# Substitutions in a minibinder against a Thermoproteota aspartic protease

The target was a clan AA aspartic protease from Thermoproteota, possibly a single domain of it, and the binder was a 93-residue miniprotein. All structures and outcomes here were computed, and none was checked by experiment.

Target sequence: MGHVYAPVKLYHGEKSLEVKALVDTGATTLVLPRSVAEELGLRVLGKMDVELADGTVKKVDYSIVEVELSGRRAPVLVAIVERGEVCVGVEALERLGLAVDPATGSIYSTRRFVTRL

Starting design: GLELVVDIYYGGRIRRFRISIADGFRNIDSQDKTYLMVVIALDILDSYADEFGADNLSFEYESIDPDEVDVYFYDENDDETLEMNIRLEEEEQ

Modelled complex:
């Protein structure tokens, strides 16, 4: 599978950040490097187990953030890692009603999604 | 200990879940508590989708106070189909 990247916007409190995120269906959660989490002012809420794409499990700090992708926005849990790029995993895609076609790298809607304000 | 009490109103029915949580939840900032409670609501909806008939629902939420949130779910016609109240309570012994 080739690498799929998408622009995502992250929100916490009055802070927001737009990043180019790796869309990785082998990951379960949204993953942020600690520098990004600190820029958004995220607070560590505890530890969680994260299964990586190669099947290994490690304990990482977690927090919570609102994620926006393709104009769809919802709160999700985030795993905080020390280094790396922002990754959008399956949980974040499913919260937004989105999926990725692994053959083409296209992101598409799996259901209607309406963000009410 | 602490628990989150989740009341779900659907089809004229009420279902309640009680979720034990760590005492540290009390000290989480109110915004992060709201986000966590909303994530829990979404997880419950996904887990029990067949029972609730909950497919293709949009949602909105309202924080009532730092320890309580309402979440409202709508179908594709903008009709409300289900709502949840989530609140923090002390566990009963």
């Amino acid at each position: 599978m080739g690498h799929v990247y998408a622009p995502v916007k992250l929100y916490h409190g009055e802070k927001s950040l737009e990043v180019k995120a790796l869309v990785d269906t082998g990951a379960t959660t949204l993953v942020l490097p600690r520098s990004v989490a600190e820029e958004l002012g995220l607070r560590v809420l505890g530890k969680m187990d994260v299964e990586l794409a190669d099947g290994t499990v490690k304990k990482v700090d977690y927090s919570i953030v609102e994620v926006e992708l393709s104009g769809r926005r919802a709160p999700v849990l985030v795993a905080i890692v020390e280094r790396g790029e922002v990754c959008v995993g399956v949980e974040a895609l499913e919260r937004l009603g989105l999926a990725v076609d692994p053959a083409t790298g296209s992101i598409y809607s799996t259901r209607r999604f309406v963000t009410r304000l | 200990g602490l628990e989150l009490v989740v009341d779900i109103y659907y089809g004229g029915r009420i279902r309640r879940f009680r979720i034990s949580i760590a005492d540290g939840f009390r000290n989480i900032d109110s915004q992060d508590k709201t986000y966590l409670m909303v994530v829990i609501a979404l997880d419950i909806l996904d887990s029990y989708a067949d029972e609730f008939g909950a497919d293709n629902l949009s949602f909105e939420y309202e924080s009532i106070d730092p320890d309580e949130v309402d979440v409202y779910f709508y179908d594709e016609n903008d009709d409300e189909t289900l709502e949840m109240n989530i609140r923090l309570e002390e566990e009963e012994q």

The starting design laid its second helix across the target's strands. Binder Tyr35, Leu36, Val38 and Val39 covered a hydrophobic patch formed by target Leu45, Ile64, Pro75 and Val76. Further along the helix, Leu42, Asp43 and Asp46 met target Arg95. From the binder's third strand, Phe59 rested against target Ala74 and Pro75, while nearby strand and loop residues reached the target's arginine-rich tail, from Arg111 to Arg116.

## 1. Q31Y, Y35V, L36V, L42D

This mutant came out behind the starting design in the prediction. It could not be placed reliably on the target, so its contacts were unknown. Binder Tyr35 and Leu36 had both touched target Ile64, and shorter valines may have covered it poorly, though any of the substitutions could have been responsible.

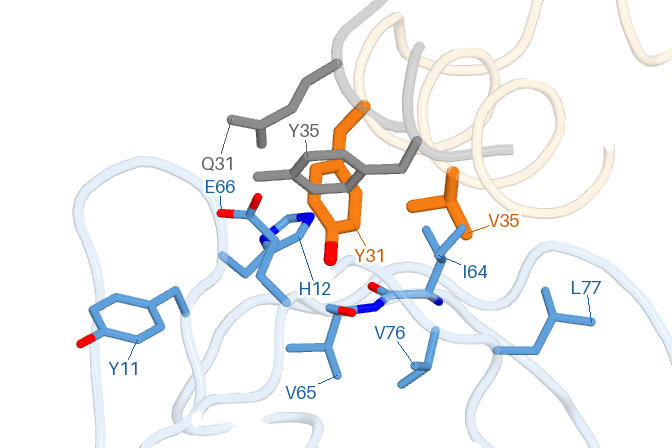
Y35V and Q31Y overlaid on the earlier pose near target His12, Ile64 and Glu66, with old side chains gray, new ones orange and target residues blue. Each close-up shows one of several predicted models, with close polar atoms joined by dashes; a bond that most other predictions lack is treated as absent in the text.

## 2. L42R, N56Q

The prediction put this pair behind the start. Binder Leu42 had leaned against target Arg95, and binder Asn56 against target Arg111. No dependable pose emerged, but an arginine at 42 could plausibly have been repelled by Arg95.

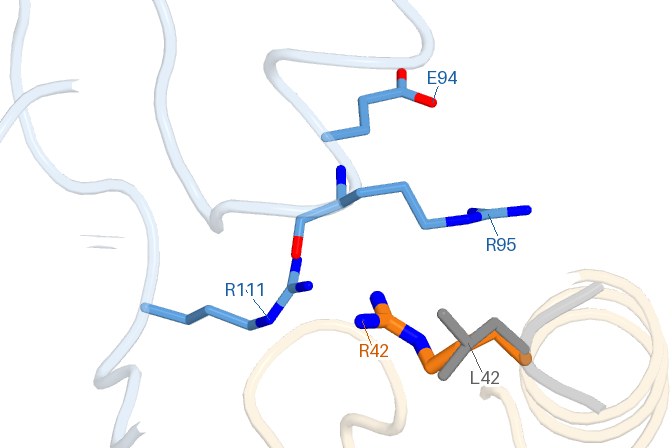
L42R overlaid on the earlier pose, with target Glu94, Arg95 and Arg111.

## 3. I28T, D29E

These loop substitutions also came out behind, and the binding position was uncertain. Binder Ile28 had touched target Leu45, and binder Asp29 had formed a salt bridge with target Arg43. Glutamate preserved the charge, whereas threonine offered less hydrophobic surface, making I28T the tentative suspect.

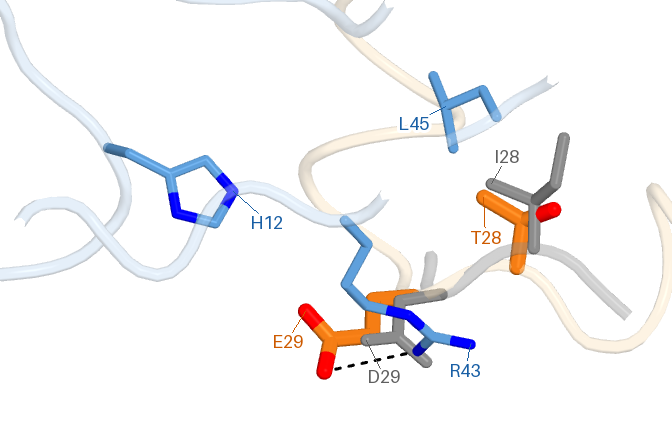
D29E and I28T, with target His12, Arg43 and Leu45.

## 4. Y35F, D46N, N56S, D78S

The mutant fell behind the start in the prediction. Binder Asp46 and Asp78 had formed salt bridges with target Arg95 and Arg116, respectively, and their neutral replacements could not. That may have mattered, but without a trustworthy pose it could not be separated from the changes at 35 and 56.

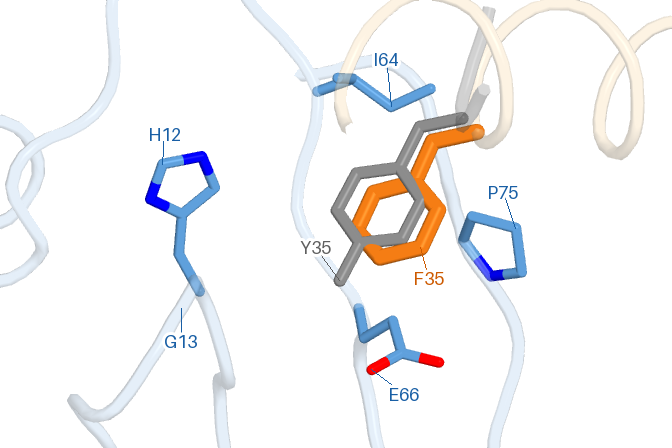
Y35F, with target Ile64, Glu66 and Pro75.

## 5. Q31E, L42M, F59H

This combination was predicted to trail the start, and its placement was unresolved. Binder Gln31 had hydrogen-bonded to the backbone of target Gly13. Binder Phe59 had covered target Ala74 and Pro75, a nonpolar surface that probably suited the more polar histidine less well.

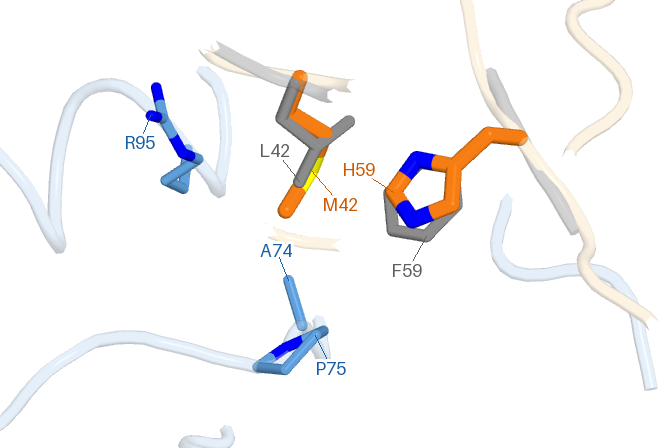
F59H and L42M overlaid on the earlier pose, with target Ala74, Pro75 and Arg95.

## 6. Q31E, Y74D

The starting design stayed ahead of this mutant too. Binder Tyr74 had lain against target Arg116, and aspartate traded its broad ring for a charge. At 31, glutamate lacked the hydrogen-bond donor of glutamine. Either loss might have counted, but the model gave no reliable pose to examine.

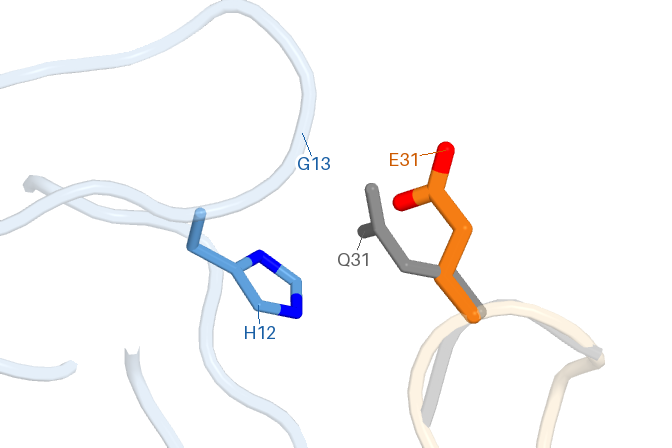
Q31E overlaid on the earlier pose, with target His12 and Gly13.

## 7. D43A, N56W

This pair came out behind in the prediction, again with no convincing placement. Alanine removed the charge that had paired binder Asp43 with target Arg95, although Asp43 had also sat unfavorably near target Glu91. Tryptophan at 56 may have been too bulky beside target Arg111.

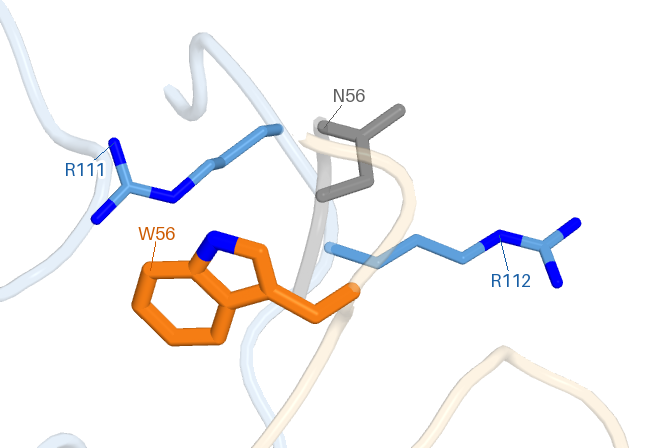
N56W overlaid on the earlier pose, with target Arg111 and Arg112.

## 8. Y35L, S58D

This mutant came out far ahead in the prediction and became the best design so far. Binder Leu35 touched target Ile64, Glu66 and Pro75, just as tyrosine had, perhaps with a better fit. Binder Asp58 kept serine's contact with target Val114 and also reached Arg112, bringing negative charge to the basic tail. Elsewhere, binder Asp32 gained a salt bridge with target Arg43, and binder Val39 lost contact with Ile64. Neither substitution was tested alone, so they shared the credit.

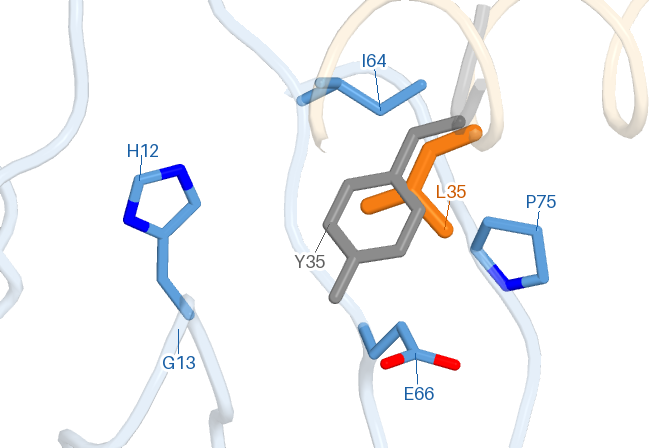
Y35L, with target Ile64, Glu66 and Pro75.

## 9. A22P, N27E, Q31Y

The prediction placed this mutant ahead, and all three substitutions were carried forward. Binder Gln31 had by then only grazed target Gly13, whereas Tyr31 lay against target His12 and Gly13 and hydrogen-bonded to the Gly13 backbone. Positions 22 and 27 made no lasting target contact before or after. Tyrosine was thus the likeliest contributor, although it had not rescued mutant 1, and indirect effects of the other two remained possible.

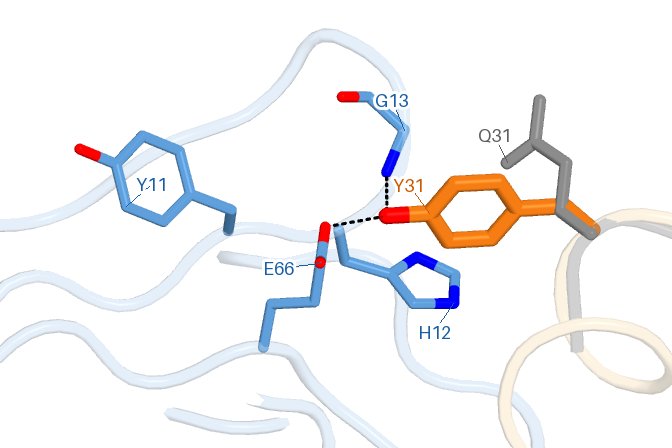
Q31Y, with target Tyr11, His12, Gly13 and Glu66.

## 10. L35Y, L36F, D58E

This set came out far behind the best design so far, and no credible pose was found. Binder Leu35 and Leu36 had shared target Ile64, where two aromatic rings may have been crowded. Glutamate also lengthened binder Asp58, which at this stage formed a salt bridge with target Arg111.

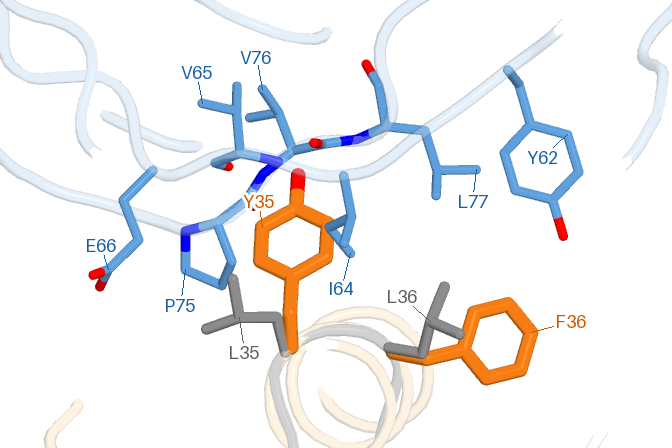
L35Y and L36F overlaid on the earlier pose, with target Tyr62, Ile64, Glu66 and Pro75.

## 11. Y31A, V38I, D43L, E60K

The prediction left this mutant far behind, with its position on the target undetermined. It removed the binder ring beside target His12, enlarged the side chain against target Pro75, and took away the acids paired with target Arg95 and Arg116. Lysine at 60 may also have repelled Arg116. No single substitution could be blamed.

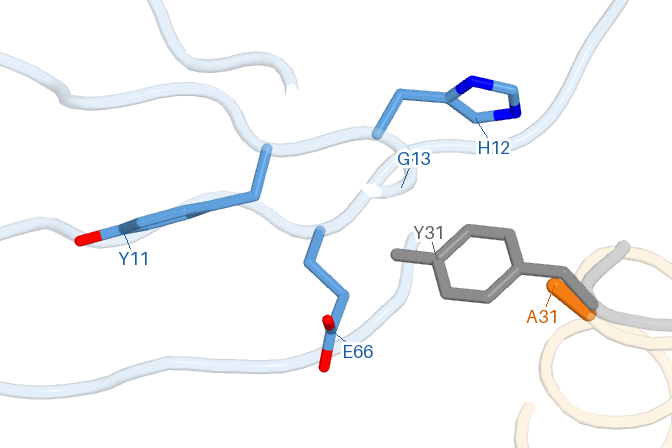
Y31A overlaid on the earlier pose, with target Tyr11, His12 and Gly13.

## 12. D46E, F59P

These two substitutions came out behind. Binder Glu46 kept the salt bridge with target Arg95, but Pro59 lost phenylalanine's contacts with target Ala74 and Pro75. Binder Tyr61 moved against Pro75, apparently without compensating. Proline, which also lacks a backbone hydrogen-bond donor and suits strands poorly, was the probable cause.

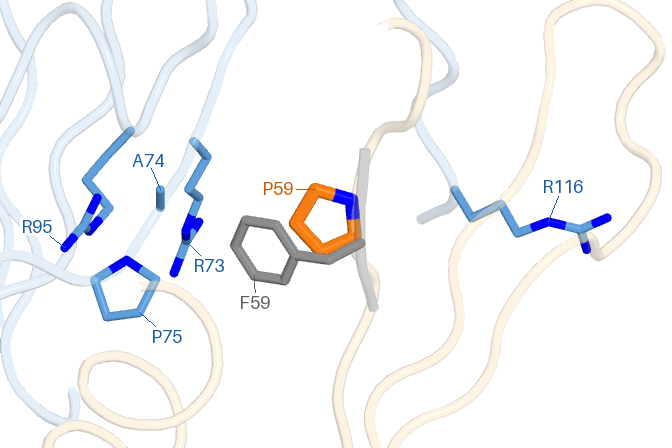
F59P, with target Arg73, Ala74 and Pro75.

## 13. L42M, D46E

This mutant came out about level in the prediction, and the best design so far was retained. Binder Met42 lay against target Arg95 as leucine had, and Glu46 preserved the salt bridge. The apparent tolerance of D46E strengthened the case against proline in mutant 12.

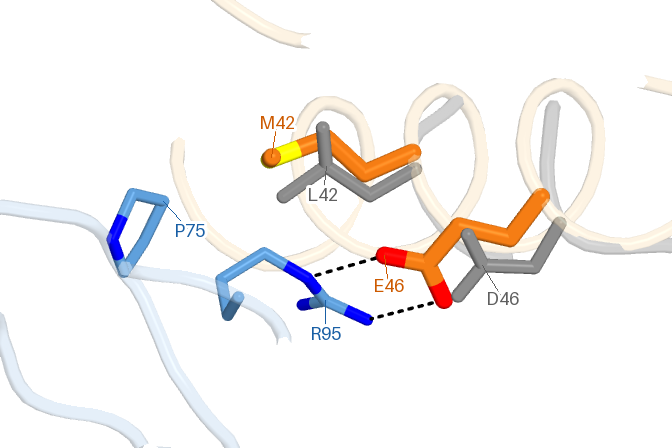
L42M and D46E, with target Pro75 and Arg95.

## 14. F59E, E76W

The pair finished behind in the prediction. Binder Glu59 only brushed target Ala74 and no longer covered Pro75. Binder Trp76 met target Arg112, whereas glutamate had only skimmed target Phe113. Binder Val39 gained contact with target Val76, but binder Asp58 lost its salt bridge with Arg111. Like mutants 5 and 12, this suggested that position 59 favored a large hydrophobic side chain.

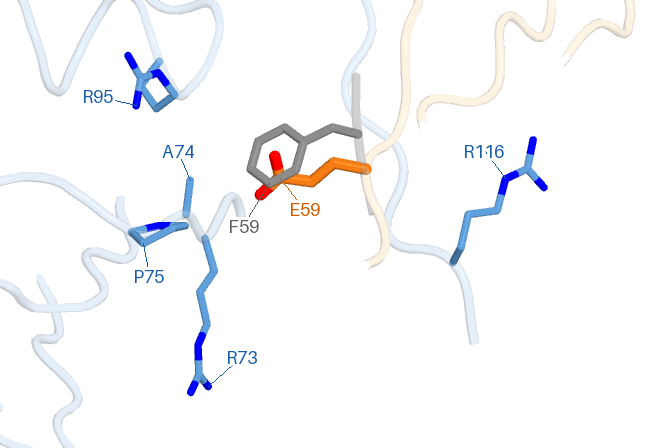
F59E, with target Arg73, Ala74 and Pro75.

## 15. D29E, D46E, N56G, E80Q

This mutant moved ahead in the prediction and became the best design so far. Binder Glu29 still touched target Arg43 but lost the salt bridge, Glu46 stayed paired with target Arg95, and position 80 remained without steady contact. Binder Gly56 gave up asparagine's hydrogen bond to the backbone of target Thr110 and only grazed Arg111 and Arg112. Meanwhile, binder Asp58 switched its salt bridge from Arg111 to Arg112. Glycine may have let the loop settle differently, but the contacts did not clearly explain the gain.

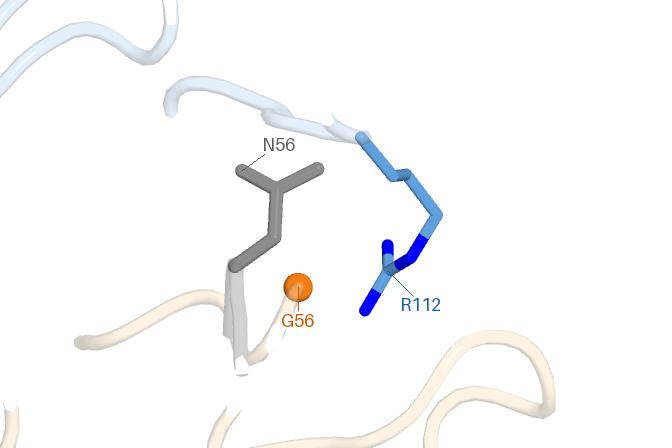
N56G beside target Arg112, with the old binder overlaid on the new pose.

## 16. Y31E, D55Y, D65S, D78G

In the prediction, this mutant came out behind. Binder Glu31 formed a salt bridge with target Arg43 but gave up tyrosine's contacts with target His12 and Gly13. Binder Gly78 could not pair with target Arg116, and binder Asp58 lost its bridge to that arginine too. Positions 55 and 65 made no persistent target contact. The losses probably outweighed the new ion pair.

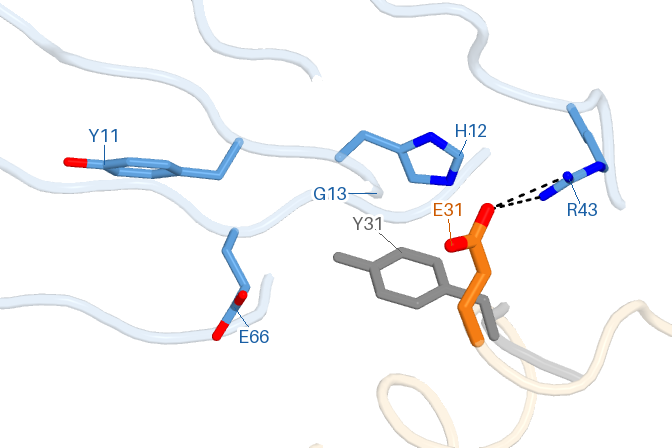
Y31E, with target His12, Gly13 and Arg43.

## The final design and what the target favors

Mutant 15 was the best design overall, with a confidently modelled interface that came out far ahead of the start. It carried A22P, N27E, D29E, Q31Y, Y35L, D46E, N56G, S58D and E80Q.

Final design: GLELVVDIYYGGRIRRFRISIPDGFREIESYDKTLLMVVIALDILESYADEFGADGLDFEYESIDPDEVDVYFYDENDDQTLEMNIRLEEEEQ

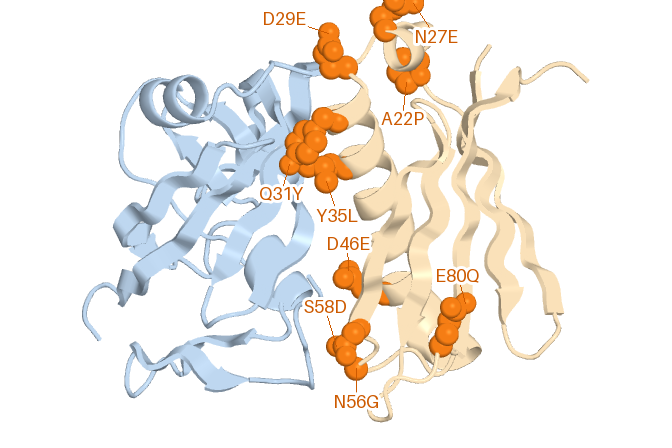
The whole final complex, with the target pale blue, the binder pale orange and side chains that differ from the start as orange spheres.

The predictions favored a hydrophobic center flanked by acids, although grouped substitutions left individual preferences tentative. Binder Leu35, Leu36, Val38, Val39 and Phe59 covered the target surface around Leu45, Ile64, Ala74 and Pro75. Tyr31 added a ring and a hydrogen bond at target His12 and Gly13, and either leucine or methionine suited binder position 42.

Around that center, the target's arginines favored negative partners: binder Asp32 for Arg43, Asp43 and either acid at 46 for Arg95, Asp58 for Arg112 and Arg116, and Asp78 for Arg116. The predictions argued against replacing binder Phe59 or Tyr31, placing aromatic rings at both 35 and 36, neutralizing the paired acids, or putting positive charge at 42 or 60.